# Editing a nanobody against ClpS

The target is bacterial ClpS, an adaptor that delivers substrates to a Clp protease. The site is a helical surface mixing hydrophobic, acidic and neutral polar side chains.

Target sequence: MPAEVEEVVDDVNTDIEQPAKVILFNDEWHTFDEVINQILKAVKCTRDKAELLTLEVHNTGKACVFEGQMSDCLSVSSILEEIALHTQIEY

Starting nanobody: EVQLVESGGGLVQAGGSLRLSCVASGIILEGLILAWYRQPPGNERDWVATIYKHLTVYADSVKGRFTVSRDNAKNTLYLQMNSLEPEDTATYYCWDDNRKIWGQGTLVTVSS

A model of the two together, with the target as the first chain:
């Protein structure tokens, strides 16, 4: 974007609406059950989905566990990091 | 003693199919995190597929062609390999992720 700091209050919120992603990274300190339960809490998905995501993180090193509005991604990331899981938000 | 013994490898033409078996002794496979890995000649071991309970996850390179399964009554892990390609040539290993135990491997050679 040519002018990142250029803003009219209304334009800042109306022109930048893209889905963001919460990426969860593998670690060796948490059990499967701990990760599954935290994904359930943060994402509010089915247990089968949380288990699948946990397997994916374990085997591939990372997984996208949530995609949505930035405010929701921040909330999901915050909840995951309550137990020191490592996340990043991609947008 | 805990042992994982793979079998079913061999020489197969491109486009063919093979089913690999991994028979376990000394442990019960049900409920474990179980995987197949493969090591192409001269390369590192690559993850292929994992099964946990009823859930399965596959590497992108084998999705749609390979299927992992477990028969709890026979205490055996399977890998069904279809539409084999020469790049699938490797020694295939089963892996018990809970105990960090490898099988001894079974060689699969896919000729063009």

Residues are numbered sequentially along each chain, not by an antibody scheme. Every structure and binding outcome here is computed, and none is measured. Each round edits the parent, the best design so far.

## Round 1

Problem: The starting nanobody has no reliable pose, so its contacts are unknown. What do Leu55→Lys in CDR2 and Asp97→Thr in CDR3 do together?

Solution: Computed binding goes down. The pose stays uncertain, and neither edit can be blamed alone.

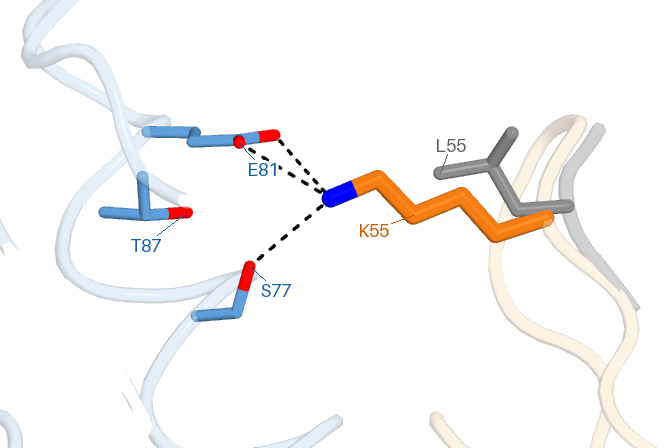
Leu55→Lys, with the old binder laid onto the new pose, shows the old side chain in gray, the new in orange, and target Ser77, Glu81 and Thr87 in blue. Throughout, dashed lines are the polar contacts of just the one model drawn; the text goes by what most predictions agree on, which may be fewer bonds.

## Round 2

Problem: Binder His54 in CDR2 has no known partner. What follows from His54→Phe?

Solution: A predicted loss follows. With no dependable pose, contacts cannot explain it.

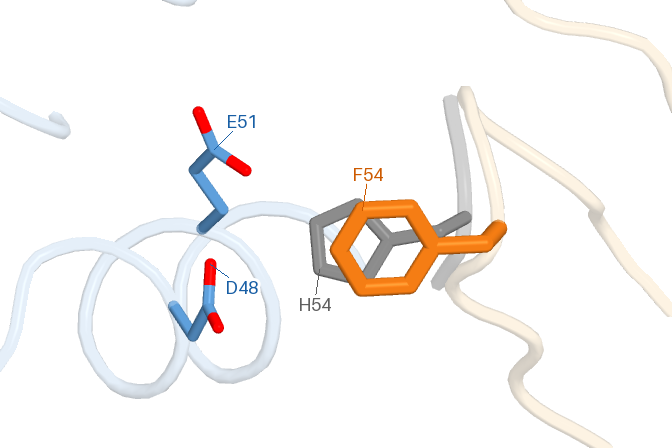
His54→Phe is shown with target Asp48 and Glu51.

## Round 3

Problem: How does an aliphatic side chain fare at the same position, with His54→Leu?

Solution: Computed binding falls again, and the pose remains unsettled. Both hydrophobic replacements lose, hinting that histidine's polarity is useful.

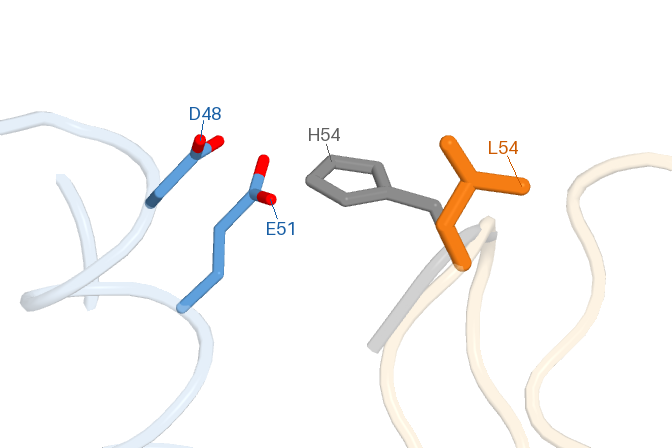
His54→Leu is shown with target Asp48 and Glu51.

## Round 4

Problem: Binder Leu55 also lacks defined contacts. What does a positive charge do there, with Leu55→Arg?

Solution: The edit brings a predicted loss. No trustworthy pose emerges to say why.

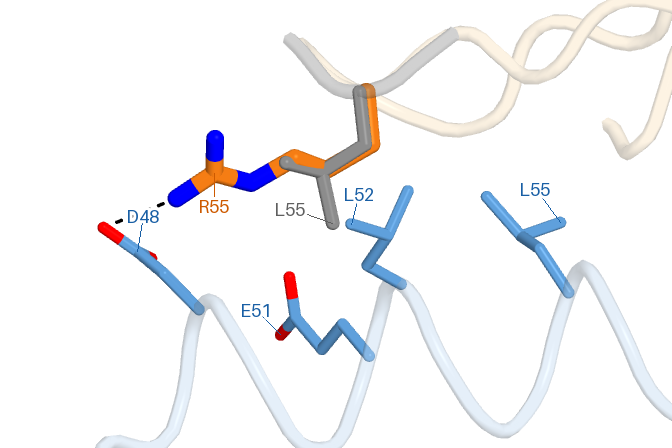
Leu55→Arg appears with target Asp48, Glu51, Leu52 and Leu55.

## Round 5

Problem: What if that leucine becomes a small, neutral amide, with Leu55→Asn?

Solution: Computed binding goes up, and this design becomes the parent. In the now defined pose, binder Asn55 hydrogen bonds to target Glu51 and the backbone of target Asp48, and rests against target Leu52. A compact hydrogen bond donor seems to suit this spot better than leucine or the long arginine.

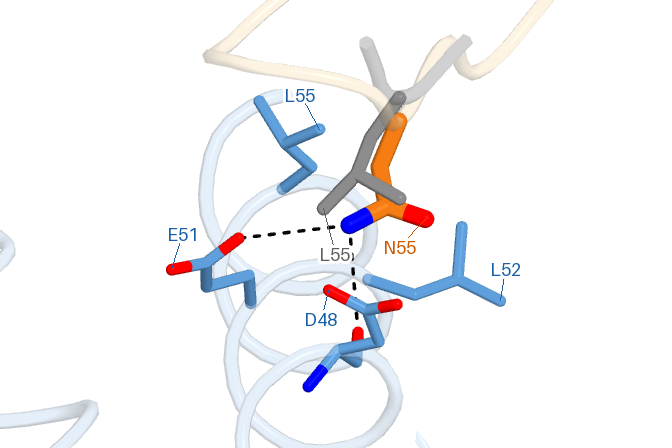
Leu55→Asn appears with target Asp48, Glu51, Leu52 and Leu55.

## Round 6

Problem: Binder Thr50 in CDR2 touches target Leu55 and Asn59, hydrogen bonding to the latter. What does Thr50→Trp do?

Solution: The predicted loss is large. The pose becomes unreliable, probably because the bulky indole cannot fit where threonine sits.

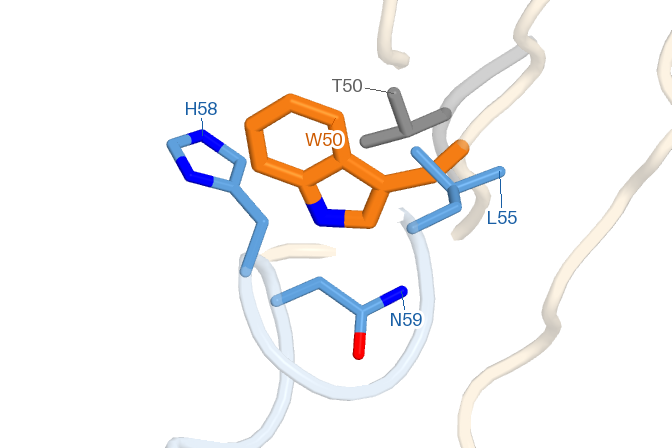
Thr50→Trp is drawn with target Leu55, His58 and Asn59.

## Round 7

Problem: Binder Asn55 contacts target Asp48, Glu51 and Leu52, while its neighbour Thr56 only grazes target Leu52 and Leu55. What comes of Asn55→His with Thr56→Lys?

Solution: Computed binding rises sharply, and both edits enter the parent. Binder His55 lies against target Asp48, Glu51 and Leu52 and keeps the hydrogen bond to Glu51, while binder Lys56 has no lasting partner. Elsewhere, binder His54 gains a hydrogen bond to target Asp48, binder Asp97 gains packing against target His58, and binder Tyr52 loses target Ile36. The imidazole may add packing surface and the lysine may complement the acidic target, but their contributions cannot be separated.

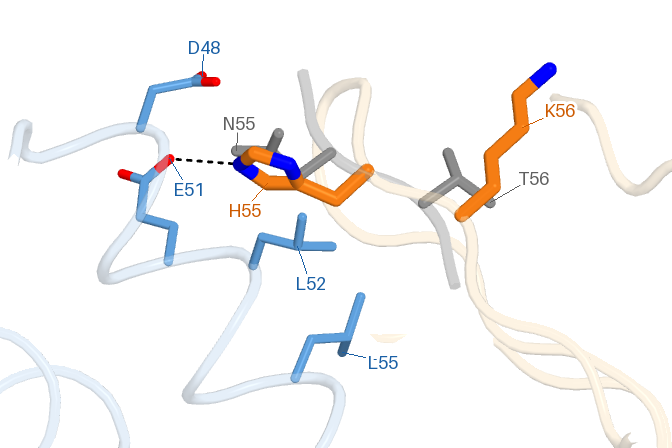
Asn55→His and Thr56→Lys are shown with target Asp48, Glu51, Leu52 and Leu55.

## Round 8

Problem: Binder Asp97 touches and hydrogen bonds to target His58. What does lengthening it with Asp97→Glu do?

Solution: Computed binding is about level, so the parent stays. Binder Glu97 keeps both interactions and reaches target Phe32. Target Leu55 gains binder His55 but loses binder Thr50, and binder Tyr52 leaves target Phe32. These shifts may cancel out.

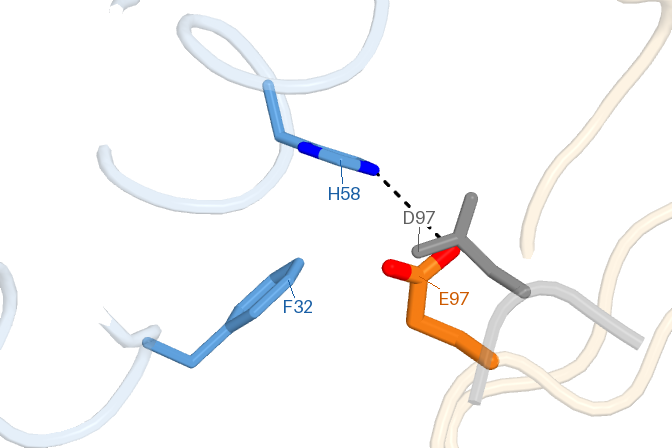
Asp97→Glu appears with target Phe32 and His58.

## Round 9

Problem: Binder Ile33 in CDR1 leans on target Phe32. How does Ile33→Trp fare?

Solution: Computed binding drops steeply. No reliable pose remains, suggesting too little room for so large a ring.

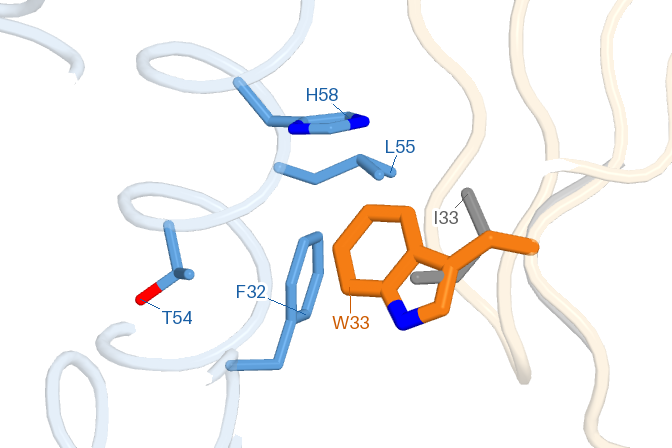
Ile33→Trp, laid onto the parent's pose, is shown with target Phe32, Thr54, Leu55 and His58.

## Round 10

Problem: Binder Ile33 and Tyr52, in CDR2, both touch target Phe32, and the tyrosine also meets target Leu55. What do Ile33→Val and Tyr52→Asp do?

Solution: Together they cause a large predicted loss. The pose is again uncertain, plausibly because both remove hydrophobic surface and one puts a charge beside nonpolar target residues.

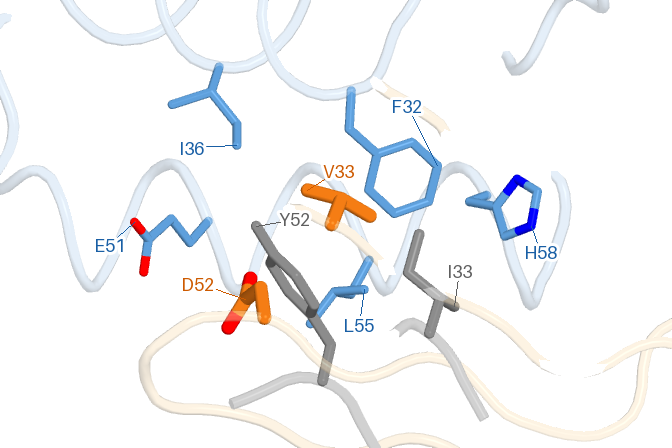
Tyr52→Asp and Ile33→Val are drawn with target Phe32, Ile36, Glu51, Leu55 and His58.

## Round 11

Problem: Binder Val57 in CDR2 sits against target Leu55 and Asn59, and binder Asp97 engages target His58. What follows from Val57→Leu with Asp97→Asn?

Solution: Computed binding goes far down. Both positions keep their partners, and binder Leu57 adds target Glu56, so the contacts do not explain it. Extra bulk or the lost charge could be responsible.

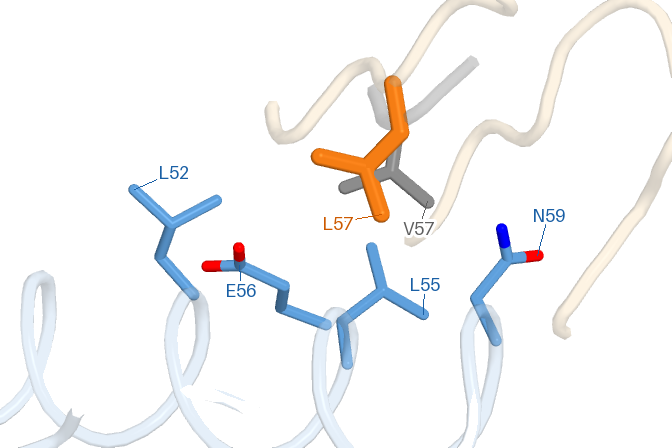
Val57→Leu is shown with target Leu52, Leu55, Glu56 and Asn59.

## Round 12

Problem: Binder Tyr52 contacts target Phe32 and Leu55. What is the effect of Tyr52→Glu?

Solution: A large predicted loss results. Binder Glu52 keeps only target Leu55, and binder Lys53 stops packing against target Glu51. A carboxylate is probably a poor substitute for a ring on this hydrophobic patch with an acidic rim.

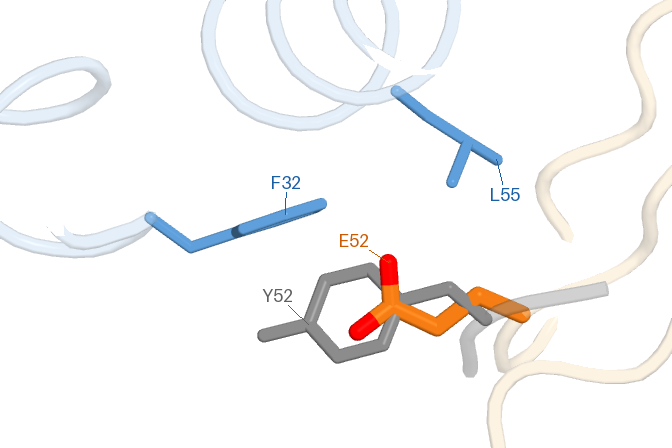
Tyr52→Glu appears with target Phe32 and Leu55.

## Round 13

Problem: Binder Asp97 has both packing and a hydrogen bond with target His58. What does Asp97→Asn do alone?

Solution: Computed binding falls heavily. The hydrogen bond survives, though the packing goes. Since glutamate is tolerated, the negative charge likely matters. This edit could account for round 11, leaving the effect of binder Leu57 unresolved.

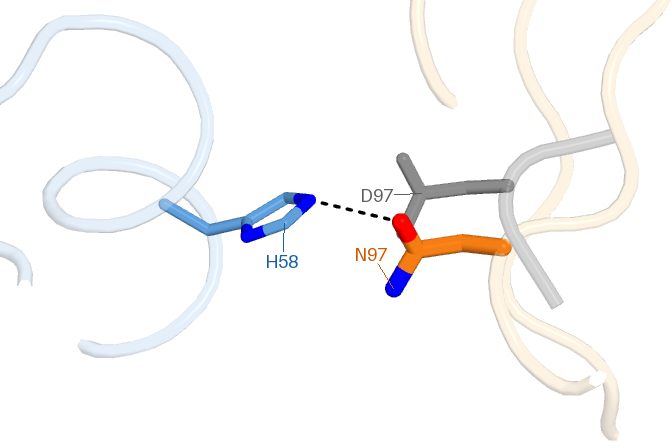
Asp97→Asn is drawn with target His58.

## Round 14

Problem: The ring of binder Tyr52 lies on target Phe32 and Leu55. What does enlarging it with Tyr52→Trp do?

Solution: It gives a predicted gain and is carried into the parent. Binder Trp52 keeps both partners and adds target Ile36 and Glu51. The broader ring appears to cover the hydrophobic patch more fully.

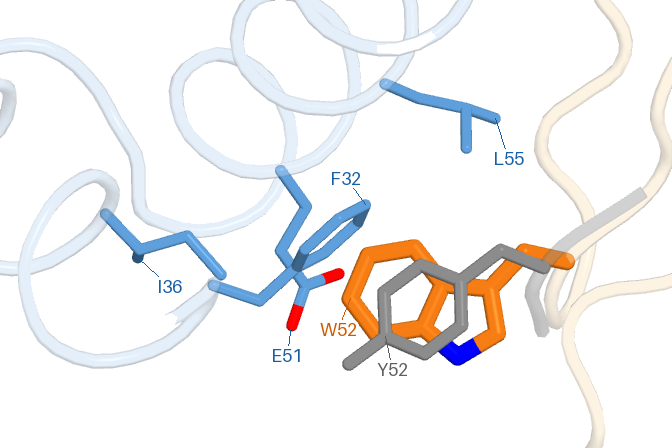
Tyr52→Trp is shown with target Phe32, Ile36, Glu51 and Leu55.

## Round 15

Problem: Binder Trp52 spans target Phe32, Ile36, Glu51 and Leu55, and binder Val57 meets target Leu55 and Asn59. How do Trp52→Tyr and Val57→Met fare?

Solution: Computed binding goes down. Binder Tyr52 misses target Ile36, while binder Met57 adds target Glu56. Packing is lost between binder Trp47 and target Thr60, and between binder Thr50 and target Leu55 and Asn59. Binder Lys53 also nears the like charge of target Arg47. Giving up tryptophan may suffice to explain the loss, so methionine's role is unclear.

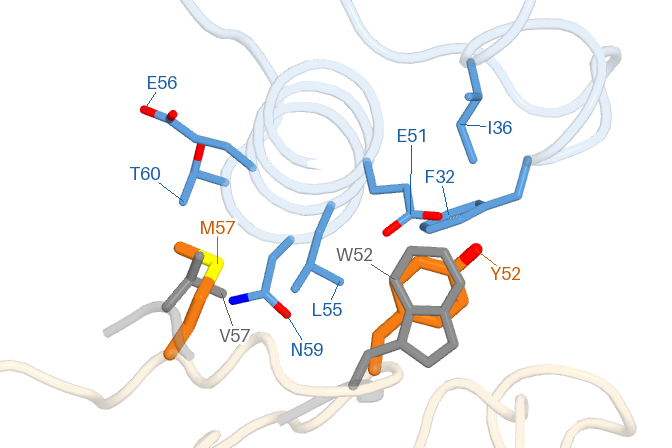
Trp52→Tyr and Val57→Met appear with target Phe32, Ile36, Glu51, Leu55, Glu56, Asn59 and Thr60.

## Round 16

Problem: Binder Thr50 touches target Leu55 and Asn59 and hydrogen bonds to that asparagine. What does the similarly branched but nonpolar Thr50→Ile do?

Solution: The result is a large predicted loss. Binder Ile50 keeps the packing but not the hydrogen bond, and binder Val57 loses target Asn59. Together with round 6, this suggests a need for threonine's hydroxyl, its small size, or both.

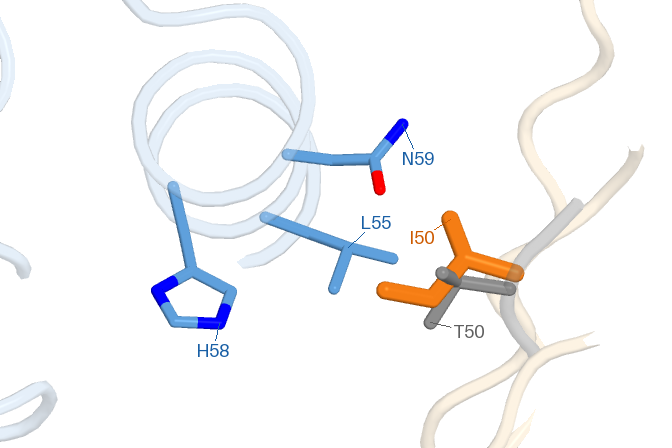
Thr50→Ile is drawn with target Leu55, His58 and Asn59.

## Round 17

Problem: Binder Val57 rests against target Leu55 and Asn59. What comes of Val57→Ser?

Solution: Computed binding drops sharply. Serine only brushes those residues, and binder Lys53 loses its packing against target Glu51. Valine's methyl groups probably supply nonpolar contact that serine cannot.

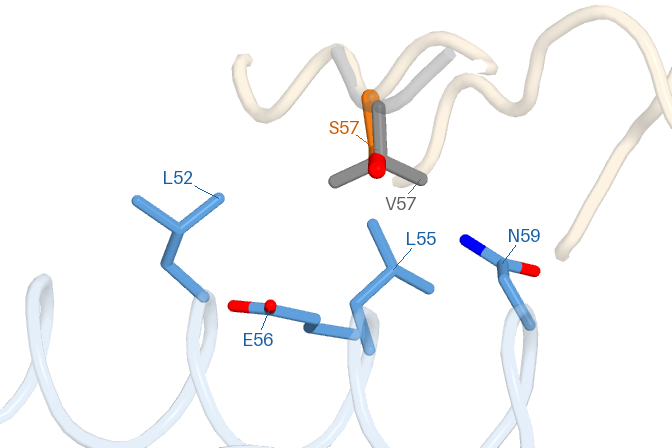
Val57→Ser is shown with target Leu52, Leu55, Glu56 and Asn59.

## What the target wants

The best design is the parent from round 14, carrying Tyr52→Trp, Leu55→His and Thr56→Lys. Its computed binding is far above the start, and its predicted interface is moderately confident.

Final nanobody: EVQLVESGGGLVQAGGSLRLSCVASGIILEGLILAWYRQPPGNERDWVATIWKHHKVYADSVKGRFTVSRDNAKNTLYLQMNSLEPEDTATYYCWDDNRKIWGQGTLVTVSS

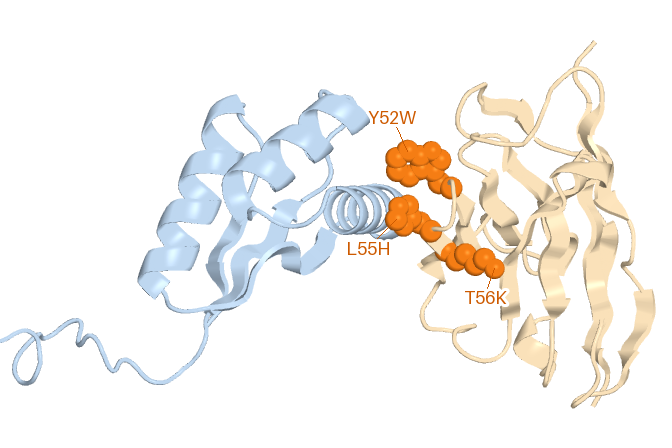
The whole final complex shows the target in pale blue and the binder in pale orange, with side chains that differ from the start as orange spheres.

CDR2 carries most of the modelled interface. The predictions favor a broad aromatic ring at binder position 52, over target Phe32, Ile36 and Leu55, flanked by the modest hydrophobic side chains of binder Ile33 and Val57. At target Asp48 and Glu51, they favor compact hydrogen bonding partners, here binder His54 and His55, alongside a salt bridge from binder Lys53 to target Glu51. Binder Lys56 is retained, but its own value is untested.

Near target Asn59, they favor the small, hydroxyl-bearing binder Thr50, with framework Trp47 resting on target Asn59 and Thr60. Opposite target His58, they favor an acid at binder position 97.

In the binder, the predictions argue against tryptophan at 33, larger nonpolar side chains at 50, acids at 52, hydrophobic replacements at 54, leucine or arginine at 55, serine at 57, and removing the charge at 97.